# A helical minibinder on the strands of NapD

The starting design is a helical minibinder of 87 residues that lies across the β-strands of its target, the chaperone NapD from an unclassified Roseateles. No binding was measured: every structure and outcome here comes from computational prediction.

Target sequence: MPAEMHIASVVVQVLPRLLDAAAAAVDRMPSARLHGRSASGKLVVTLDGNTAGEILDQVGELQGLPGVVNVALVYQHVEPEPEPEPCLQEEPRP

Starting design: LERLIRAIRKAGSERGLRRYIVALAAAVEMRSDSARERARLILRVYREVRDELAGRRRARRLMRRIYAFFAEEAGDPEAEEILKEFD

A model of the two together, with the target as the first chain:
Amino acid sequence: MPAEMHIASVVVQVLPRLLDAAAAAVDRMPSARLHGRSASGKLVVTLDGNTAGEILDQVGELQGLPGVVNVALVYQHVEPEPEPEPCLQEEPRP
Amino acid sequence: LERLIRAIRKAGSERGLRRYIVALAAAVEMRSDSARERARLILRVYREVRDELAGRRRARRLMRRIYAFFAEEAGDPEAEEILKEFD
């Protein structure tokens, strides 16, 4: 099992006439999830991966879809979260 | 936005909850041209789902980080005080 999990969210801009096809392609990607779309041709998608490289590979796959104009990586979350620098008491534990 | 709020309220797993919160960042990006409005939208969502996140420290921290991400881009002078709401 991987030591980390990455979740990234992206906005995919696609030519409006190809929006349905792009959404279907996202549905075929095993680690991608579609969360929303707009009539102007935007898709909200999350990408799961074990490494940052896997996230970037999926971004590249999205960029290669027919009609995709842009893929904007908005936010990336890593689990487990990086620990802040240690202090005497980071979080109380019962 | 309302669909993600409902998904956050109904999330069946901790990781699914955090995935919806990460999706929220892109949703506000899609709906707003300014970082200030995006930060305001995140804060509004947090206030609507505060009860659902009360026992979910990791989800609250993730929401806080996303708020901070947009608020810092906007240069919002009130951000430091607002961040205390997530604690």

Binder helix 2 runs from target Met5 and Glu79, over Ile7 and Ser9, to Val11, Lys42 and Val44. Helix 4 lies alongside, against target Tyr75, His77 and Glu81. All replacements are in the binder, and each mutant is built from and compared with the current lead, initially the starting design.

## The edge at target Glu79 and Glu81

The mutant R18H, R65D, E72R is predicted to be neutral. Binder Arg18 packs against target Glu79 and forms a salt bridge with it, whereas His18 offers a hydrogen bond. Asp65 gives up the arginine's salt bridge to target Glu81 and only grazes Tyr75, and position 72 makes no steady contact in either form. Both salt bridges appear dispensable, but the mutant is not carried forward.

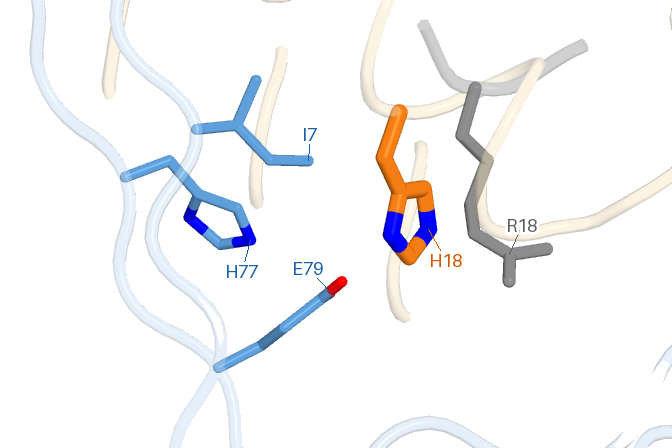
R18H near target Ile7, His77 and Glu79, with the old side chain gray, the new one orange and target residues blue. Here and below, any dashes link polar atoms that lie close in one sampled model; only those that persist from model to model count as bonds in the text.

Combining E2Q, R18H and E73Q gives a mutant that ranks better and becomes the current lead. His18 again hydrogen-bonds to target Glu79, and binder Leu4 now rests on target His35. Neither glutamine makes a steady contact, though removing negative charge might suit an acidic target. No single replacement can be credited.

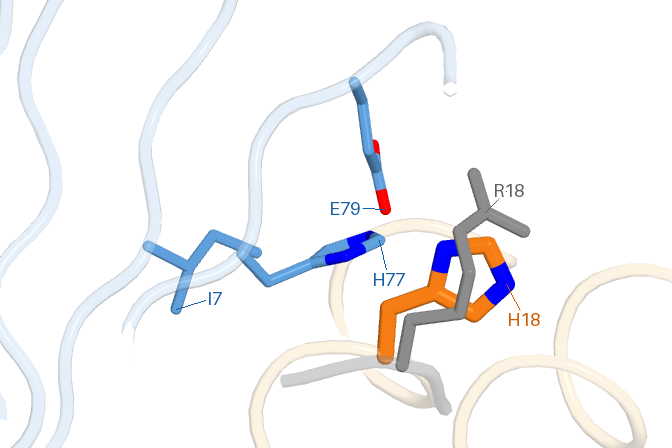
R18H beside target Ile7, His77 and Glu79.

## The face around target Ser9

V22L with L62S is predicted to be strongly deleterious, and yields no reliable binding pose. In the current lead, Val22 fits against target Ile7, Ala8, Ser9 and His77, with a backbone hydrogen bond to Ser9, while Leu62 also covers His77. Leucine may be too long for the first site, and serine too small and polar for the second.

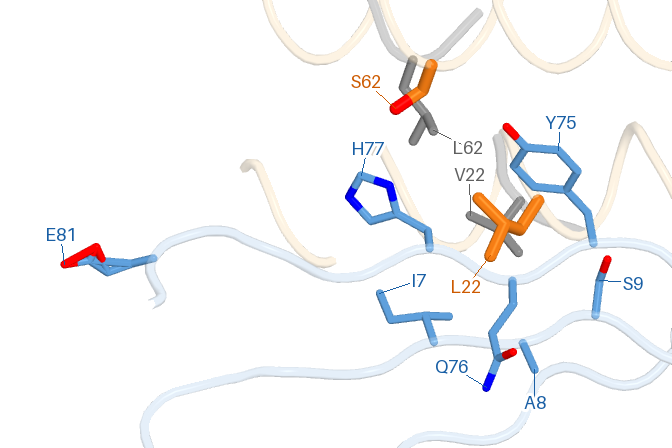
V22L and L62S among target Ile7, Ala8, Ser9, Tyr75 and His77.

The pair E29V, R61Y leaves the ranking about the same and is not kept. Val29 lies on target Val11 and Val74 as the glutamate does, suggesting that this contact needs only the carbon portion of the side chain. Tyr61 loses the arginine's salt bridges to target Glu81 and Glu83 at no evident net cost.

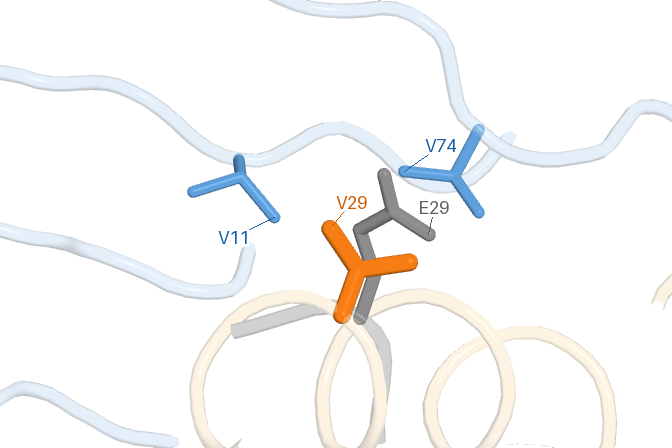
E29V next to target Val11 and Val74.

With R19F and A23L, the design ranks far worse. Binder Arg19 lies along target Ile7, Arg33 and Thr46 and, despite the like charge of Arg33, forms a salt bridge with Asp48. Phe19 loses that bridge and sits on target His35 and Thr46, as does Leu23. Binder Leu4 and Tyr20 leave His35, and Ala25 leaves target Tyr75, so the added bulk may be levering the helix away.

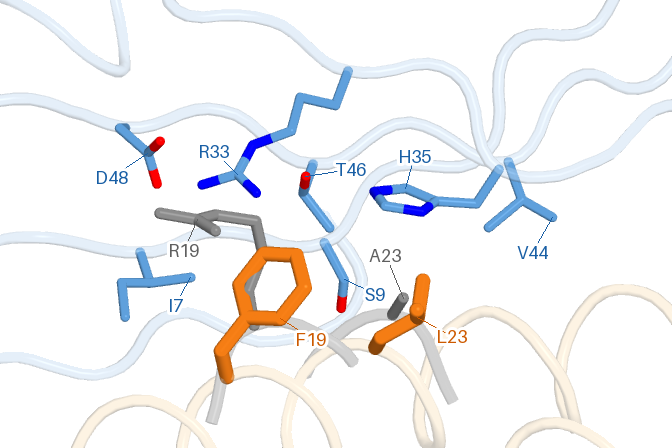
R19F and A23L with target Ile7, Arg33, His35, Thr46 and Asp48.

The mutant L62A, I66D also ranks far worse, and cannot be placed on the target with confidence. Binder Leu62 and Ile66 give target His77 and Tyr75 nonpolar surfaces to lie against. Alanine shortens one, and aspartate puts a charge in the other, where shedding water would probably be costly.

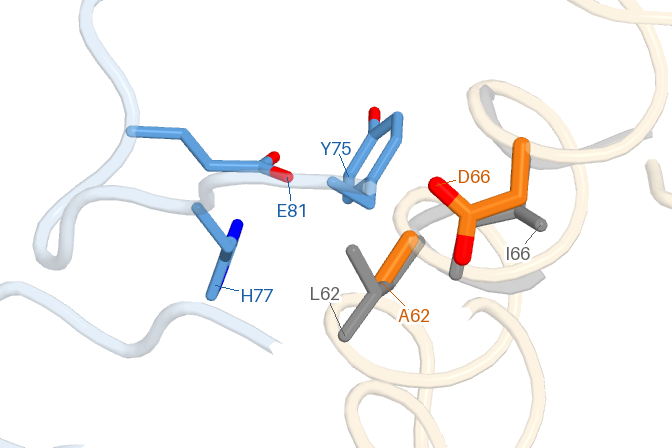
L62A and I66D, laid onto the earlier design's pose, near target Tyr75, His77 and Glu81.

A large deleterious effect is predicted for A23E with I66T, again without a trustworthy pose. Binder Ala23 sits against target His35, where a glutamate may find neither room nor enough water. Threonine keeps the branching of Ile66 but presents a smaller, more polar surface to target Tyr75. Either replacement could be responsible.

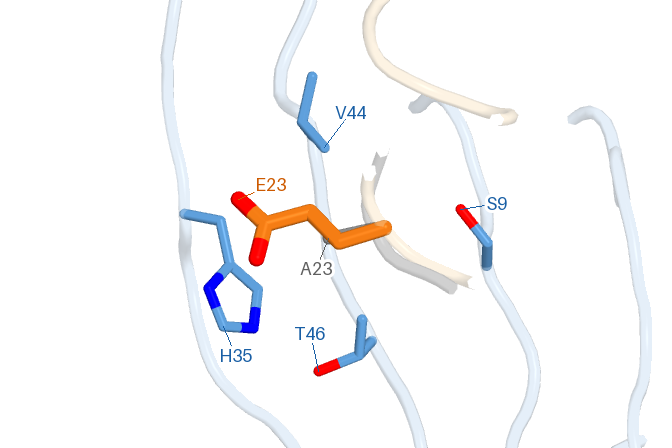
A23E facing target Ser9, His35, Val44 and Thr46.

## The flanks at target Val44, Tyr75 and Met5

Together, A27M and E72R are predicted to be beneficial, and this mutant becomes the current lead. Binder Ala27 hardly reaches target Val44, whereas the longer, flexible Met27 packs against it. Binder Ala26 also gains Val44 and Met30 gains target Arg37, although Leu4 loosens from His35. Arg72 makes no steady contact, so improved nonpolar packing is the likelier explanation, but an effect of charge cannot be excluded.

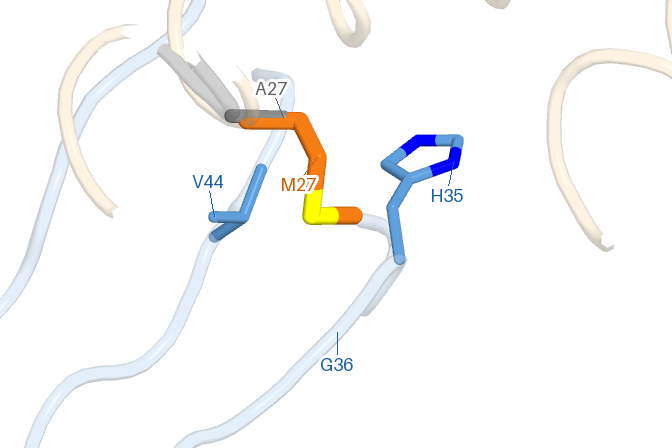
A27M beside target His35, Gly36 and Val44.

Introducing I66H and F69I makes the design rank far worse. His66 still lies on target Tyr75, but Ile69 only brushes the ring that Phe69 covers. Binder Val22, Leu62 and Arg65 gain contact with that tyrosine as Ala25 loses it, and Ala26 and Glu29 part from target Ser9 and Val11. Repacking around Tyr75 seems to unseat part of helix 2.

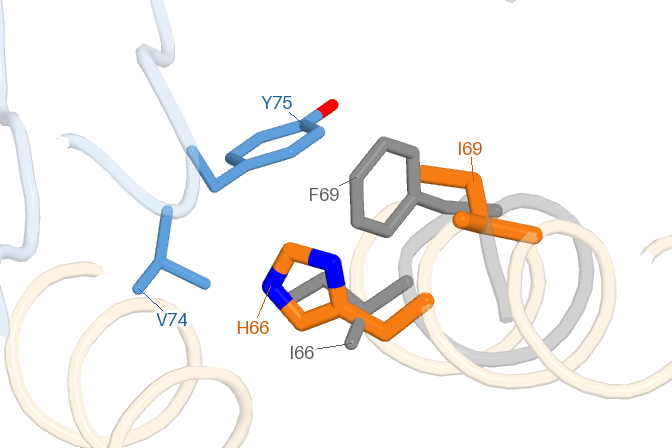
F69I and I66H at target Val74 and Tyr75.

The predicted effect of R15M with F69M is neutral, so the current lead stands. Met15 retains the arginine's contact with target Met5 and adds Ile7 and Glu79. Met69 stays on target Tyr75, which gains binder Leu62 and loses Ala25. A long, flexible nonpolar side chain appears adequate at both positions.

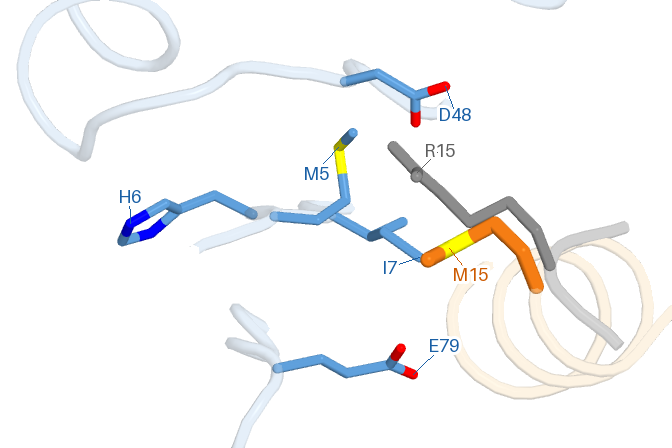
R15M near target Met5, Ile7 and Glu79.

H18N with A25E is predicted to be severely deleterious, leaving no dependable pose. Asparagine may be too short to reproduce the hydrogen bond from His18 to target Glu79. Glu25 brings bulk and charge to a spot where alanine fits against target Tyr75. Their separate effects are unknown.

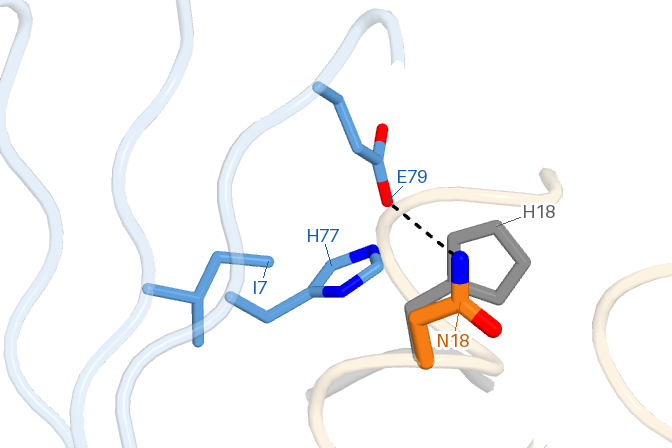
H18N with target Ile7, His77 and Glu79.

The mutant R15N, R65P ranks far worse. The short Asn15 loses target Met5 and only skims Ile7 and Glu79. In the current lead, Arg65 just brushes target Tyr75 and His77, so little direct contact is at stake, but proline lacks the backbone NH that a helix needs. Distortion of helix 4 could explain why binder Phe69 leaves Tyr75, a loss that a new contact between Met27 and target His35 does not offset.

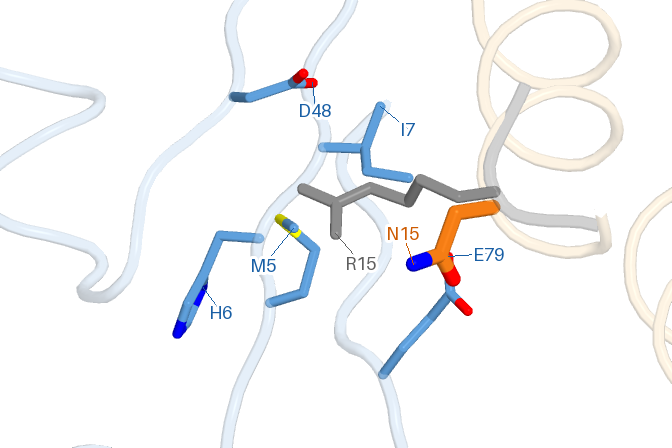
R15N beside target Met5, Ile7 and Glu79.

## Around target Val74 and His35

R65Q with F70L is predicted to be deleterious. Gln65 touches the target only lightly, at Tyr75 and Glu81, and Leu70 loses the phenylalanine's faint contact with target Val74. Binder Leu4 even regains target His35. These small changes do not readily explain the result.

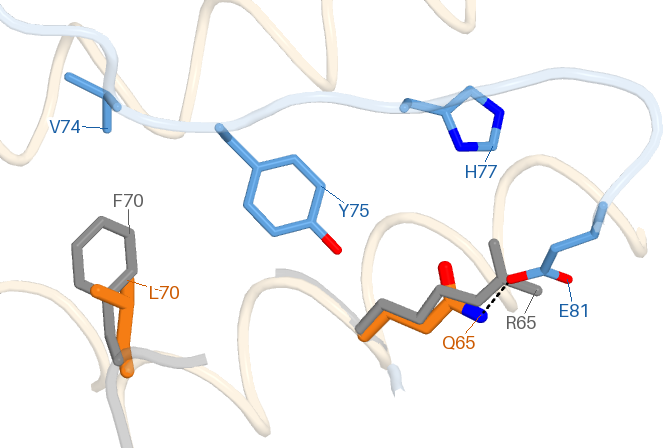
R65Q and F70L near target Val74, Tyr75, His77 and Glu81.

The combination L4I, F70W ranks worse. Ile4 and Trp70 graze target His35 and Val74, respectively, just as the old side chains do, but binder Glu29 loses target Val11. The larger ring may disturb the packing between the binder's own helices.

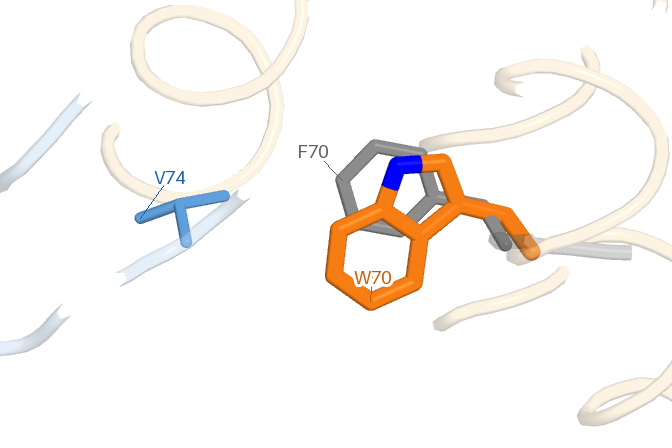
F70W next to target Val74.

For L4V with F69W, the prediction is also deleterious. Val4 drops the marginal contact with target His35, while Trp69 lies on target Tyr75 as Phe69 does. The larger ring gains no new partner, and the contacts leave the cause of the decline unclear.

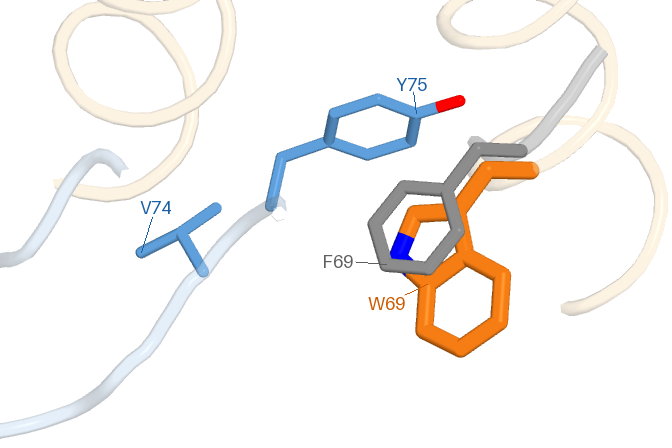
F69W with target Val74 and Tyr75.

Pairing R15L with F70T gives a design that ranks worse. Leu15 keeps target Met5 and adds Ile7, much as methionine does. Thr70 has no steady contact with the target, and binder Glu29 again loses target Val11. This recurring loss suggests that Phe70 helps position helix 2, although it is never replaced alone.

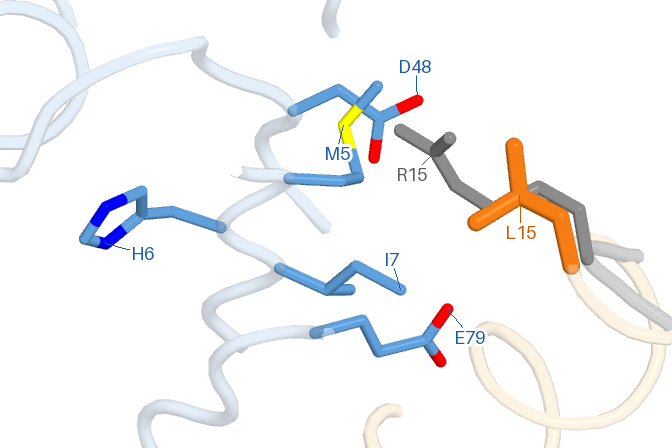
R15L near target Met5, Ile7 and Glu79.

The triple mutant A23M, A25I, F70P is predicted to be strongly deleterious. Met23 extends from target His35 to Thr46, and Ile25 from Tyr75 to Val74, while Pro70 makes no steady contact. Binder Val22, Leu62 and Arg65 gain target Tyr75, but Phe69 loses it, Tyr20 loses target His35 and Ala26 loses Val44. Crowding at the former alanines and a proline in helix 4 are both plausible causes.

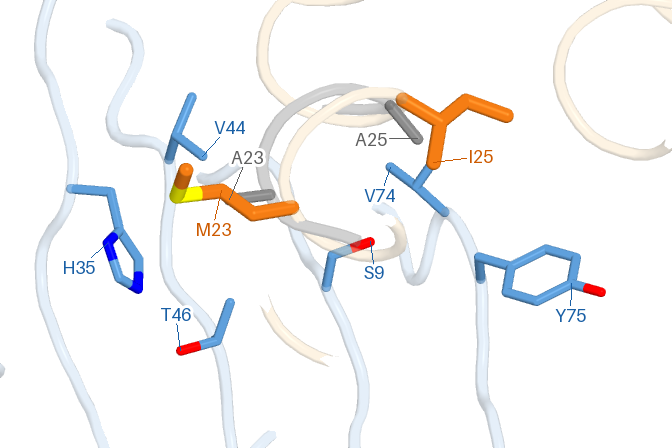
A23M and A25I among target His35, Thr46, Val74 and Tyr75.

With M27E, M30E and I66V, the mutant ranks far worse and its pose shifts. Glu27 scarcely reaches target Val44, and Glu30 keeps Lys42 but loses Arg37 and Val44. Val66 remains on target Tyr75, now joined by binder Val22, yet Arg19, Val22 and Ala26 lose target Ile7, His77 and Ser9, respectively. Despite the basic residues nearby, the Val44 patch seems to prefer nonpolar cover, though the smaller Val66 may share the blame.

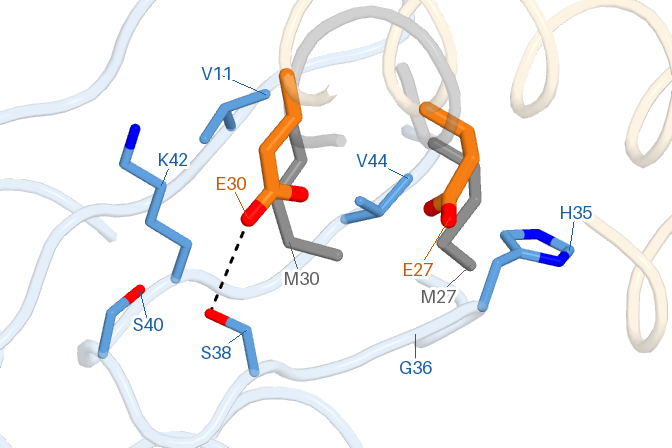
M30E and M27E around target His35, Lys42 and Val44.

## What NapD asks of a binder

The best design overall carries E2Q, R18H, A27M, E72R and E73Q. It ranks better than the starting design, and its interface is predicted with confidence.

Final design: LQRLIRAIRKAGSERGLHRYIVALAAMVEMRSDSARERARLILRVYREVRDELAGRRRARRLMRRIYAFFARQAGDPEAEEILKEFD

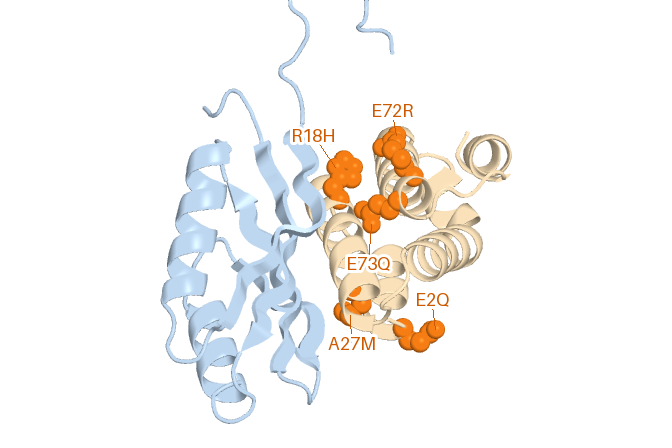
The final complex, with the target pale blue, the binder pale orange and side chains that differ from the start as orange spheres.

Because the replacements come in groups, preferences at single positions remain inferences. The predictions favor a helix lying close to the strands, with compact side chains on its contact face: Val22 over target Ile7 to Ser9, Ala23 against His35, Ala25 against Tyr75 and Ala26 over Ser9. They also favor long nonpolar side chains at binder positions 27 and 30 to cover target Val44, Leu62 on His77, and Ile66 with phenylalanine or methionine at 69 on Tyr75.

Among polar contacts, the favored designs keep binder Arg19 paired with target Asp48, and histidine or arginine at 18 facing Glu79. Position 15 accepts arginine or methionine against target Met5, position 29 accepts glutamate or valine, and the outlying salt bridges from positions 61 and 65 appear optional.

The predictions argue against enlarging binder positions 22, 23 and 25, placing acidic or small polar residues against target Val44, Tyr75 or His77, putting proline in helix 4, and replacing Phe70 despite its slight contact with the target.